# Mutating a minibinder against a Streptosporangiales peptidase

The starting design is a 94-residue minibinder that pairs its third strand with a strand of the target and lays its second helix against a target helix. The target is a dipeptidyl aminopeptidase/acylaminoacyl peptidase from Streptosporangiales, possibly just one domain of it.

Target sequence: MARRAGRTDRFRAAVVGAGVSDWGMLAATGEFGAGEAGLSGSVGWEGPGPHPHDAVSPVSFASQIRTPVLVLHGEQDANVPVGQAVYLHRALRRFGVEHGFVRYPGEGHAVEGRDNQIDMLQRIRAWFDRWLLR

Starting binder sequence: HRYFKLPLILQPISSDDDDDDDFSYNWSFVVMAEDDDDEDVDYSSAYEEQTKELEKEAEMFSKSDSASSKFMKQLVELALEINKRLKKKYEELQ

Co-folded model of the target and the binder:
Amino acid sequence: MARRAGRTDRFRAAVVGAGVSDWGMLAATGEFGAGEAGLSGSVGWEGPGPHPHDAVSPVSFASQIRTPVLVLHGEQDANVPVGQAVYLHRALRRFGVEHGFVRYPGEGHAVEGRDNQIDMLQRIRAWFDRWLLR
Amino acid sequence: HRYFKLPLILQPISSDDDDDDDFSYNWSFVVMAEDDDDEDVDYSSAYEEQTKELEKEAEMFSKSDSASSKFMKQLVELALEINKRLKKKYEELQ
């Protein structure tokens, strides 16, 4: 996931699909809010912080990301709301990280439209062609 | 000679107590290519091991007819394609 890409310079390219960028925000806004607290170790409202979920949230390490990142997300994702991808995009932009950001209207957590699936696979292939193979 | 590892990372999002039993429905993915610059190491077997791991994941997703599993299988097959091309490039530089 993006946390690994943000913590090492040895990754040459990354793609994040339907990814969590901030576990505290996920607990507050995702469909499985209360259950999601267990995934990060806290819900984020226990005080001013720092919180345990910050240590595992990719956006906490955005200033350290050196890897080109392609961010892909369905706009109607109720499990991982699209705000997670927007937040990651904004963090990558703030620190000048090379990245792409693609949102799929009408798609939820799983990309189900055939044209959107083809588009996503083509974008992933092109990303790795650009950064790894040519 | 470079080795590029493509770990397909699947991260569960949903609670295991949810009445939604299609776990592929709640997965996200991260696909990364890792650069290993140790030129004294022969990475031919590492590429073969990565291929075996990706083939096991493709087989796992083939066991379900859900839309999520079918798409995840397509993602794993793309990772296999990229891994094969990286292996070929590595072999050409030997």

All structures and effects on binding here are computed from models of the interface, not measured. Mutations are always in the binder, and each design is made from and compared with the working design, the best so far.

## p.Tyr25Phe and p.Val31Leu

The predicted effect of this pair is positive. Like valine before it, binder Leu31 in the third strand pairs with the backbone of target Val15 and rests against target Phe128; its extra carbon may fill that hydrophobic space better. Binder loop residue 25 loses a marginal contact, while binder Ser28 gains a hydrogen bond to the backbone of target Ala18. Neither mutation can be credited alone, and both are carried forward.

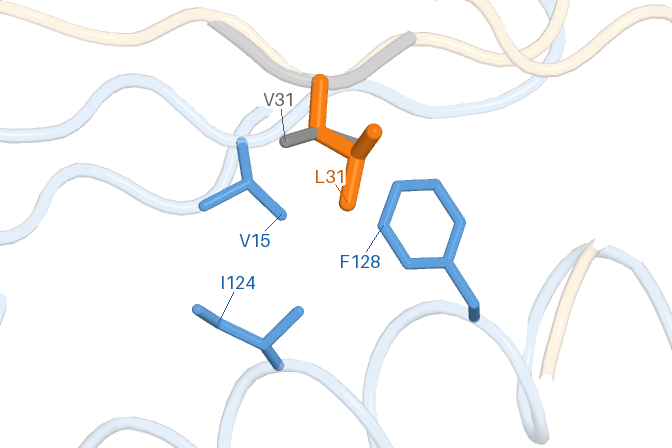
The p.Val31Leu site, old side chain gray and new orange, with target Val15, Ile124 and Phe128 in blue. The close-ups each come from a single predicted structure, whose polar contacts are dashed; only those that persist from model to model count as bonds in the text.

## p.Trp27Tyr and p.Phe29Trp

Changing these third-strand aromatics has a positive predicted effect. Binder residue 27 keeps its backbone hydrogen bond to target His109. Binder Trp29 retains contact with target Gly17 and Ile124 and also reaches target Val15, so the larger ring plausibly buries more nonpolar surface, although nearby loop hydrogen bonds also rearrange. Both mutations join the working design.

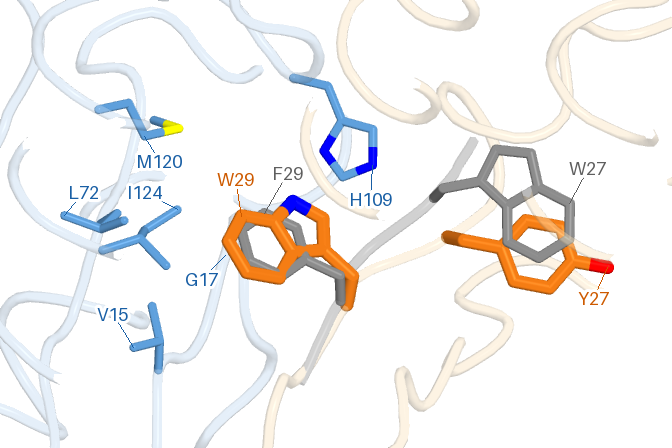
Mutations p.Phe29Trp and p.Trp27Tyr with target Val15, Gly17, His109 and Ile124.

## p.Ser14Tyr and p.Ser15Tyr

With two loop serines turned into tyrosines, the predicted effect is neutral. Binder residue 14 still touches target Phe32, and residue 15 trades a hydrogen bond to the backbone of target Gly35 for contact with target Leu39. Gain and loss may cancel, and the working design stands.

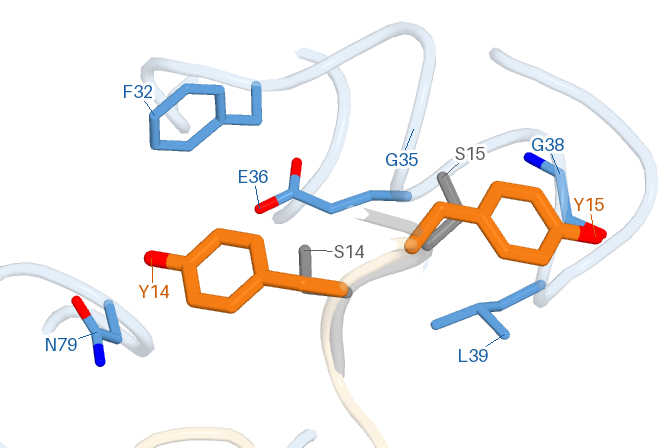
Mutations p.Ser14Tyr and p.Ser15Tyr with target Phe32, Gly35 and Leu39.

## p.Met32Gly and p.Arg85Lys

This pair is predicted to be neutral and is not kept. Glycine gives up most of the methionine's packing against target Ala5, Phe11 and Ala14. In the binder helix, lysine still touches target Leu133 but lacks arginine's salt bridge to target Asp129. Neither lost interaction appears essential.

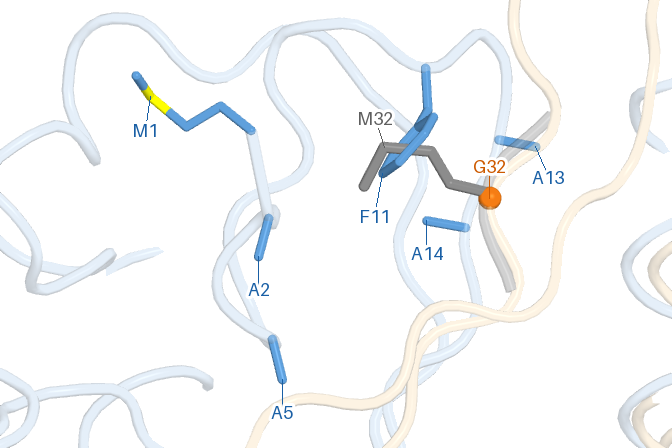
The p.Met32Gly site with target Ala5, Phe11 and Ala14.

## p.Tyr27Phe and p.Leu31Val

Here the predicted effect is strongly negative. Both strand positions keep their contacts, but binder Leu6 leaves target Phe128 and binder Gln11 leaves target Trp23. Valine may fill the space beside target Phe128 less well, though losing the tyrosine hydroxyl could also matter.

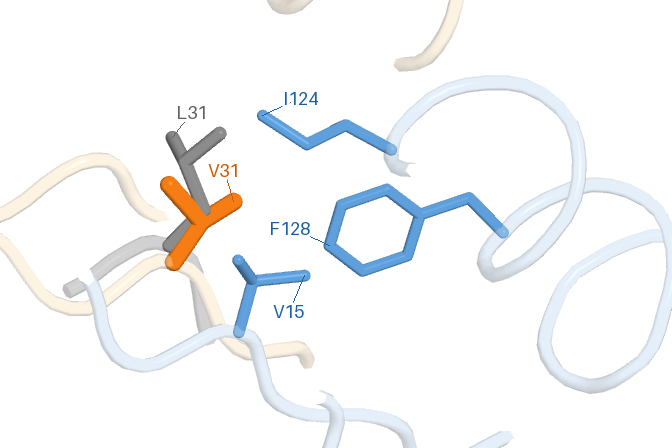
The p.Leu31Val site with target Val15, Ile124 and Phe128.

## p.Arg85Leu and p.Leu86Val

These helix mutations have a large negative predicted effect, and the binder adopts a different pose. Binder Leu85 cannot form the salt bridge to target Asp129, and residue 86 moves from target Leu132 and Leu133 to Phe128 and Leu132. Lysine also lost that bridge without apparent penalty, so the likelier causes are lost polarity at 85 or the shorter side chain at 86.

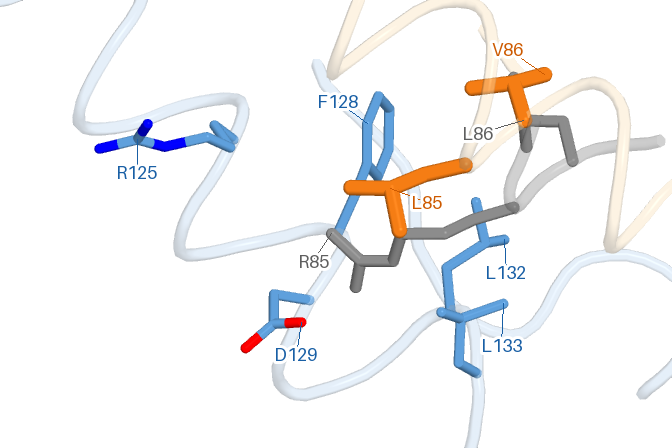
Mutations p.Arg85Leu and p.Leu86Val with target Phe128, Asp129, Leu132 and Leu133, the old binder overlaid on the new pose.

## p.Leu31Met and p.Leu78Phe

Replacing these two leucines is strongly negative in the prediction. Binder Met31 still meets target Val15 and Phe128, and binder Phe78 in the helix still meets target Leu121, Ile124 and Arg125. However, binder Phe71 and Gln74 come away from target Leu121, perhaps because the bulkier ring disturbs how the helices fit together.

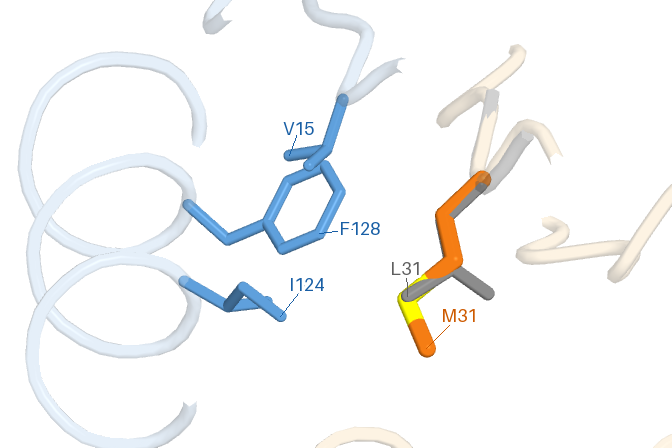
The p.Leu31Met site with target Val15, Ile124 and Phe128.

## p.Tyr27Met and p.Leu31Val

The predicted effect is negative. Both positions hold their backbone hydrogen bonds, while binder Gln11 loses target Trp23 and binder Ser24 loses its bond to target His109. This second setback with valine suggests a preference for leucine at 31, but position 27 changes both times.

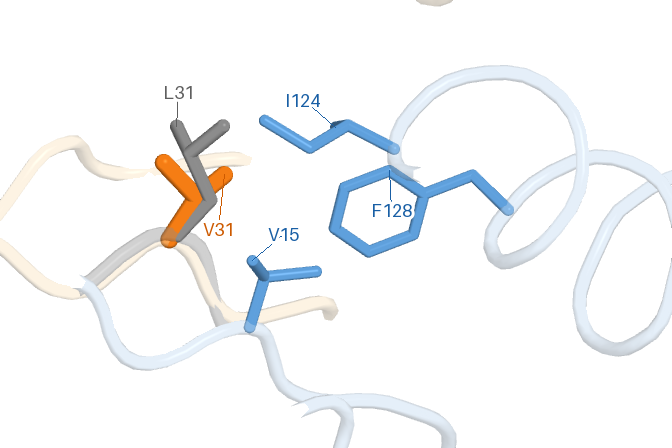
Mutation p.Leu31Val beside target Val15, Ile124 and Phe128.

## p.Ser68Val and p.Leu78Lys

A strongly negative effect is predicted for this helix pair, and the binder cannot be placed reliably. In the working design, binder Ser68 only grazes target Ala110, whereas Leu78 lies against target Leu121, Ile124 and Arg125. Burying a charge there is probably costly, especially beside an arginine.

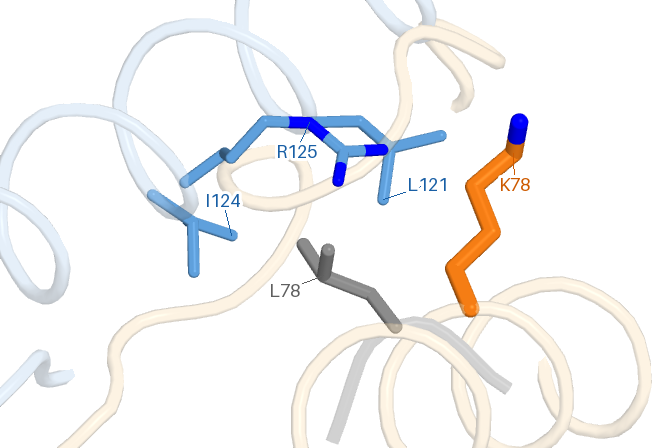
Mutation p.Leu78Lys, overlaid on the earlier pose, with target Leu121, Ile124 and Arg125.

## p.Phe25Lys and p.Ala67Arg

Adding these two charges has a neutral predicted effect, so the working design stays. Binder residue 25 bonds to target Asn79 through its backbone, which lysine preserves. In the helix, binder Arg67 touches target Glu112 as alanine did, without forming a salt bridge.

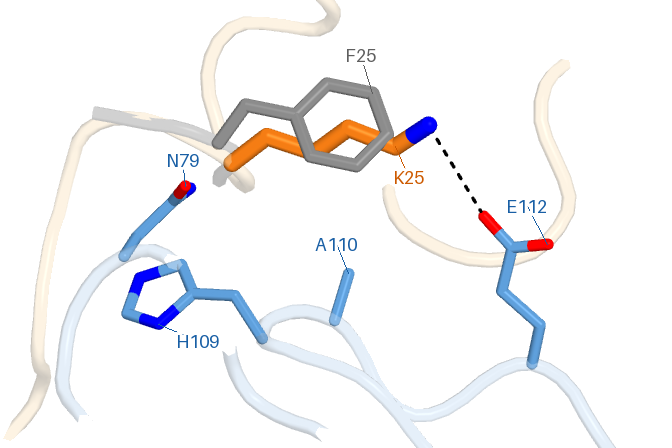
The p.Phe25Lys site with target Asn79 and His109.

## p.Pro12Glu and p.Ala33Val

For these strand mutations, the predicted effect is negative. Binder residue 12 remains at the fringe, near target Leu39. Binder Val33 keeps alanine's pairing with target Arg12 and Ala13 and adds contact with target Phe128, but binder Phe4 loses target Leu132 and binder Leu86 loses target Leu133. The branched side chain may crowd its neighbours.

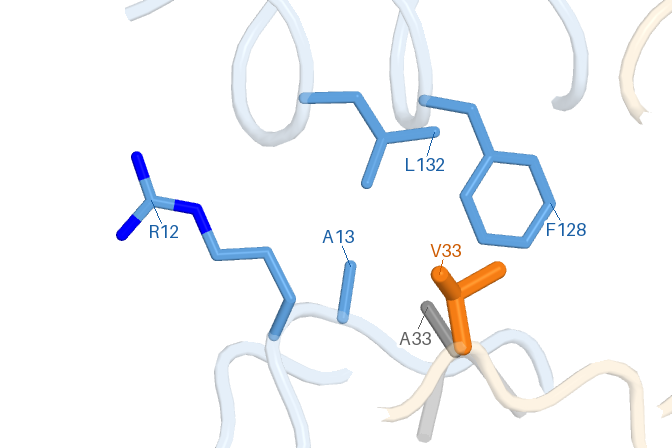
The p.Ala33Val site with target Arg12, Ala13, Phe128 and Leu132.

## p.Ser14Ile and p.Leu78Gln

This combination comes out negative in the prediction. Binder Ile14 extends its contacts from target Phe32 to Gly35, Glu36, Leu39 and Asn79. Binder Gln78 hydrogen-bonds to the backbone of target Leu121 but lets go of target Ile124 and Arg125. The lost helix packing may outweigh anything the loop gains.

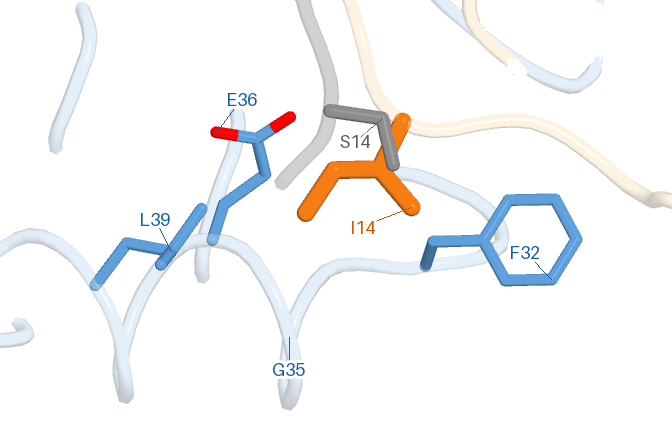
The p.Ser14Ile site with target Phe32, Gly35, Glu36 and Leu39.

## p.Tyr27Ile and p.Ala33Arg

The predicted effect is strongly negative, and the binder shifts on the target. Binder residue 27 moves from target His109 to Gly17. Binder Arg33 loses alanine's backbone pairing and its contact with target Leu132, and sits close to target Arg12. Bulk and charge repulsion may together pry this end of the strand loose.

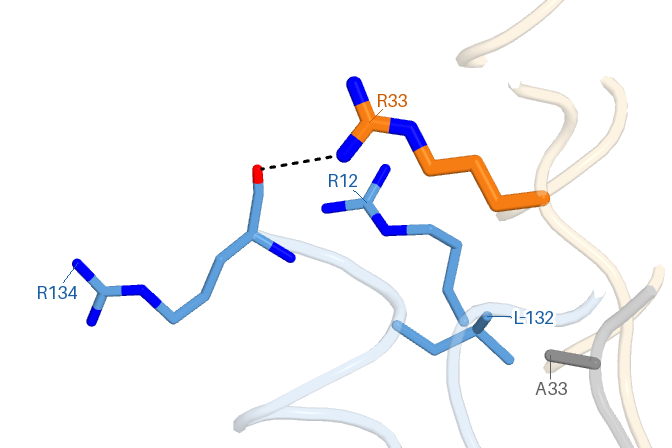
Mutation p.Ala33Arg with target Arg12, Leu132 and Arg134, the old binder overlaid on the new pose.

## p.Asn26Ser and p.Val30Trp

Essentially no effect is predicted, and neither mutation is kept. Binder loop residue 26 skims target His109 instead of Phe32. Binder Trp30 touches target Val16 as valine did, suggesting that this side of the strand has room to spare.

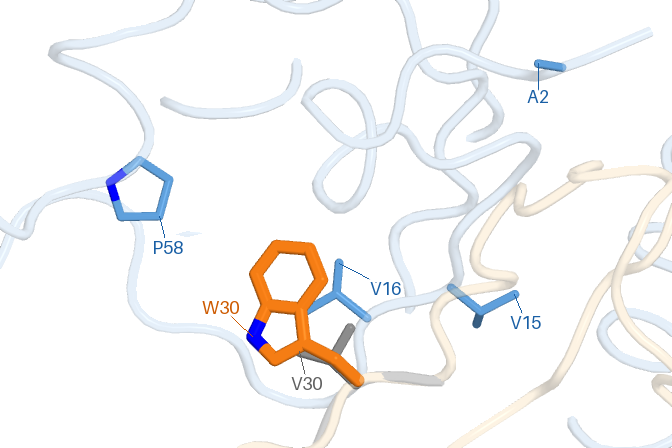
The p.Val30Trp site with target Ala2, Val15, Val16 and Pro58.

## p.Ile9Val and p.Leu75Phe

Together these have a strongly negative predicted effect. In the second strand, binder Val9 loses isoleucine's contact with target Met1. In the helix, binder Phe75 presses on target Ile124, which leucine only brushed. These modest changes do not explain so large an effect.

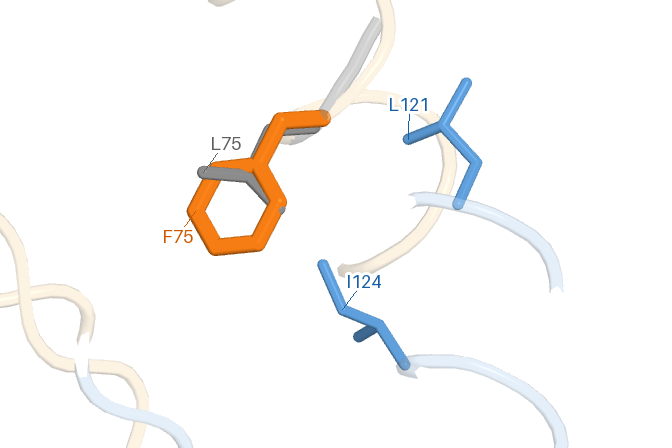
The p.Leu75Phe site with target Leu121 and Ile124.

## p.Leu6Glu and p.Pro12Ala

The prediction for this pair is negative. Binder loop residue 6 loses its packing against target Phe128, and residue 12 loses faint contacts with target Trp23 and Leu39. A carboxylate probably suits that aromatic surface poorly, and removing proline may loosen the adjacent loop, where binder Ile13 leaves target Phe32 and Val80.

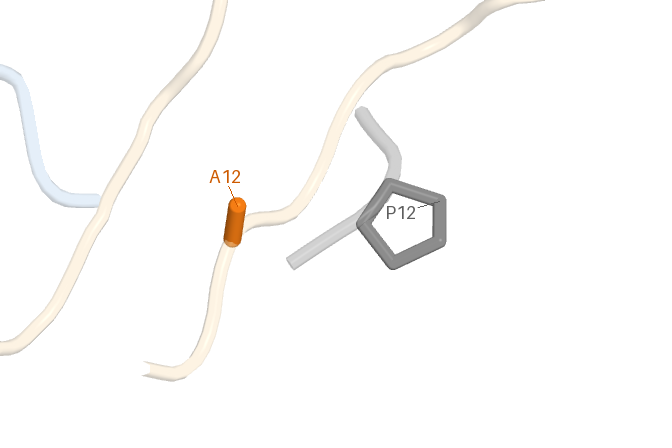
The p.Pro12Ala site, the old binder overlaid on the new pose, with no target residue near enough to draw.

## p.Ile13Tyr and p.Ala33Ile

Enlarging both residues has a negative predicted effect. Binder Tyr13 keeps isoleucine's contacts and adds target Trp23 and a hydrogen bond to target Asn79. Binder Ile33 reaches target Phe128, yet binder Phe4 loses target Leu132, as with valine and arginine at 33. Crowding again seems plausible.

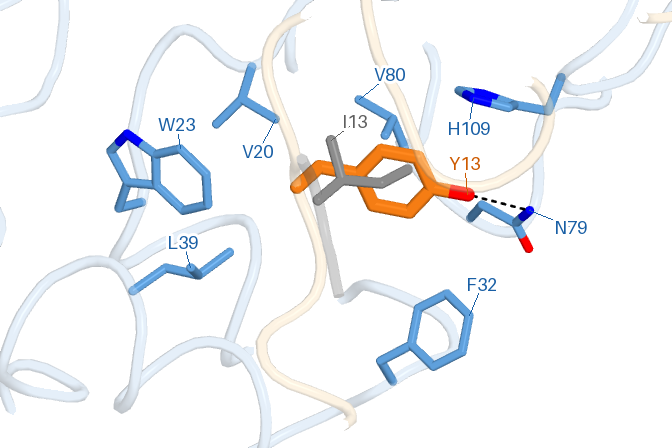
The p.Ile13Tyr site with target Trp23, Phe32, Asn79, Val80 and His109.

## The final design

The best design carries p.Tyr25Phe, p.Trp27Tyr, p.Phe29Trp and p.Val31Leu. Their combined predicted effect relative to the start is strongly positive, and the interface is modelled with confidence.

Final binder sequence: HRYFKLPLILQPISSDDDDDDDFSFNYSWVLMAEDDDDEDVDYSSAYEEQTKELEKEAEMFSKSDSASSKFMKQLVELALEINKRLKKKYEELQ

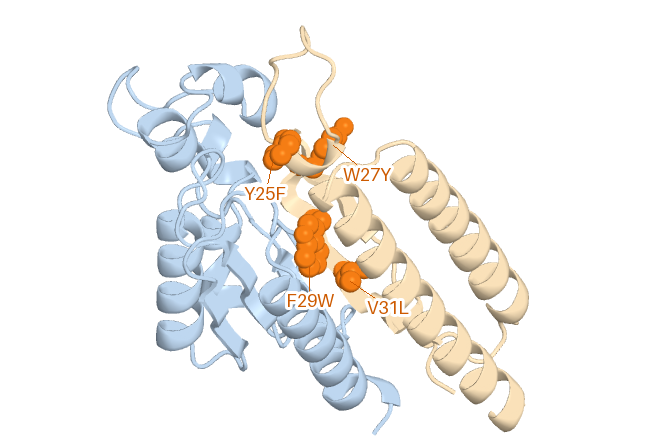
The final complex, target pale blue and binder pale orange, with side chains that differ from the start as orange spheres.

## What this target wants from a binder

The predictions favor a strand that pairs with the target backbone between Arg10 and Gly17, alongside a helix covering target Leu121, Ile124, Phe128, Leu132 and Leu133. Because mutations come in pairs, preferences at single positions are inferences.

On the binder strand, the favored set is tyrosine at 27, tryptophan at 29, leucine at 31 and a small alanine at 33. On the helix it is leucine at 75, 78 and 86, with a long, basic side chain at 85. Binder Leu6 and Ile9 add nonpolar contacts, while positions 14, 15, 25, 26, 30, 32 and 67 appear more tolerant.

The predictions argue against bulk or positive charge at binder position 33, polar or aromatic replacements at 78, and an acidic residue at 6. Extra loop contacts do not appear to compensate for disturbing the hydrophobic packing of the strand and helix.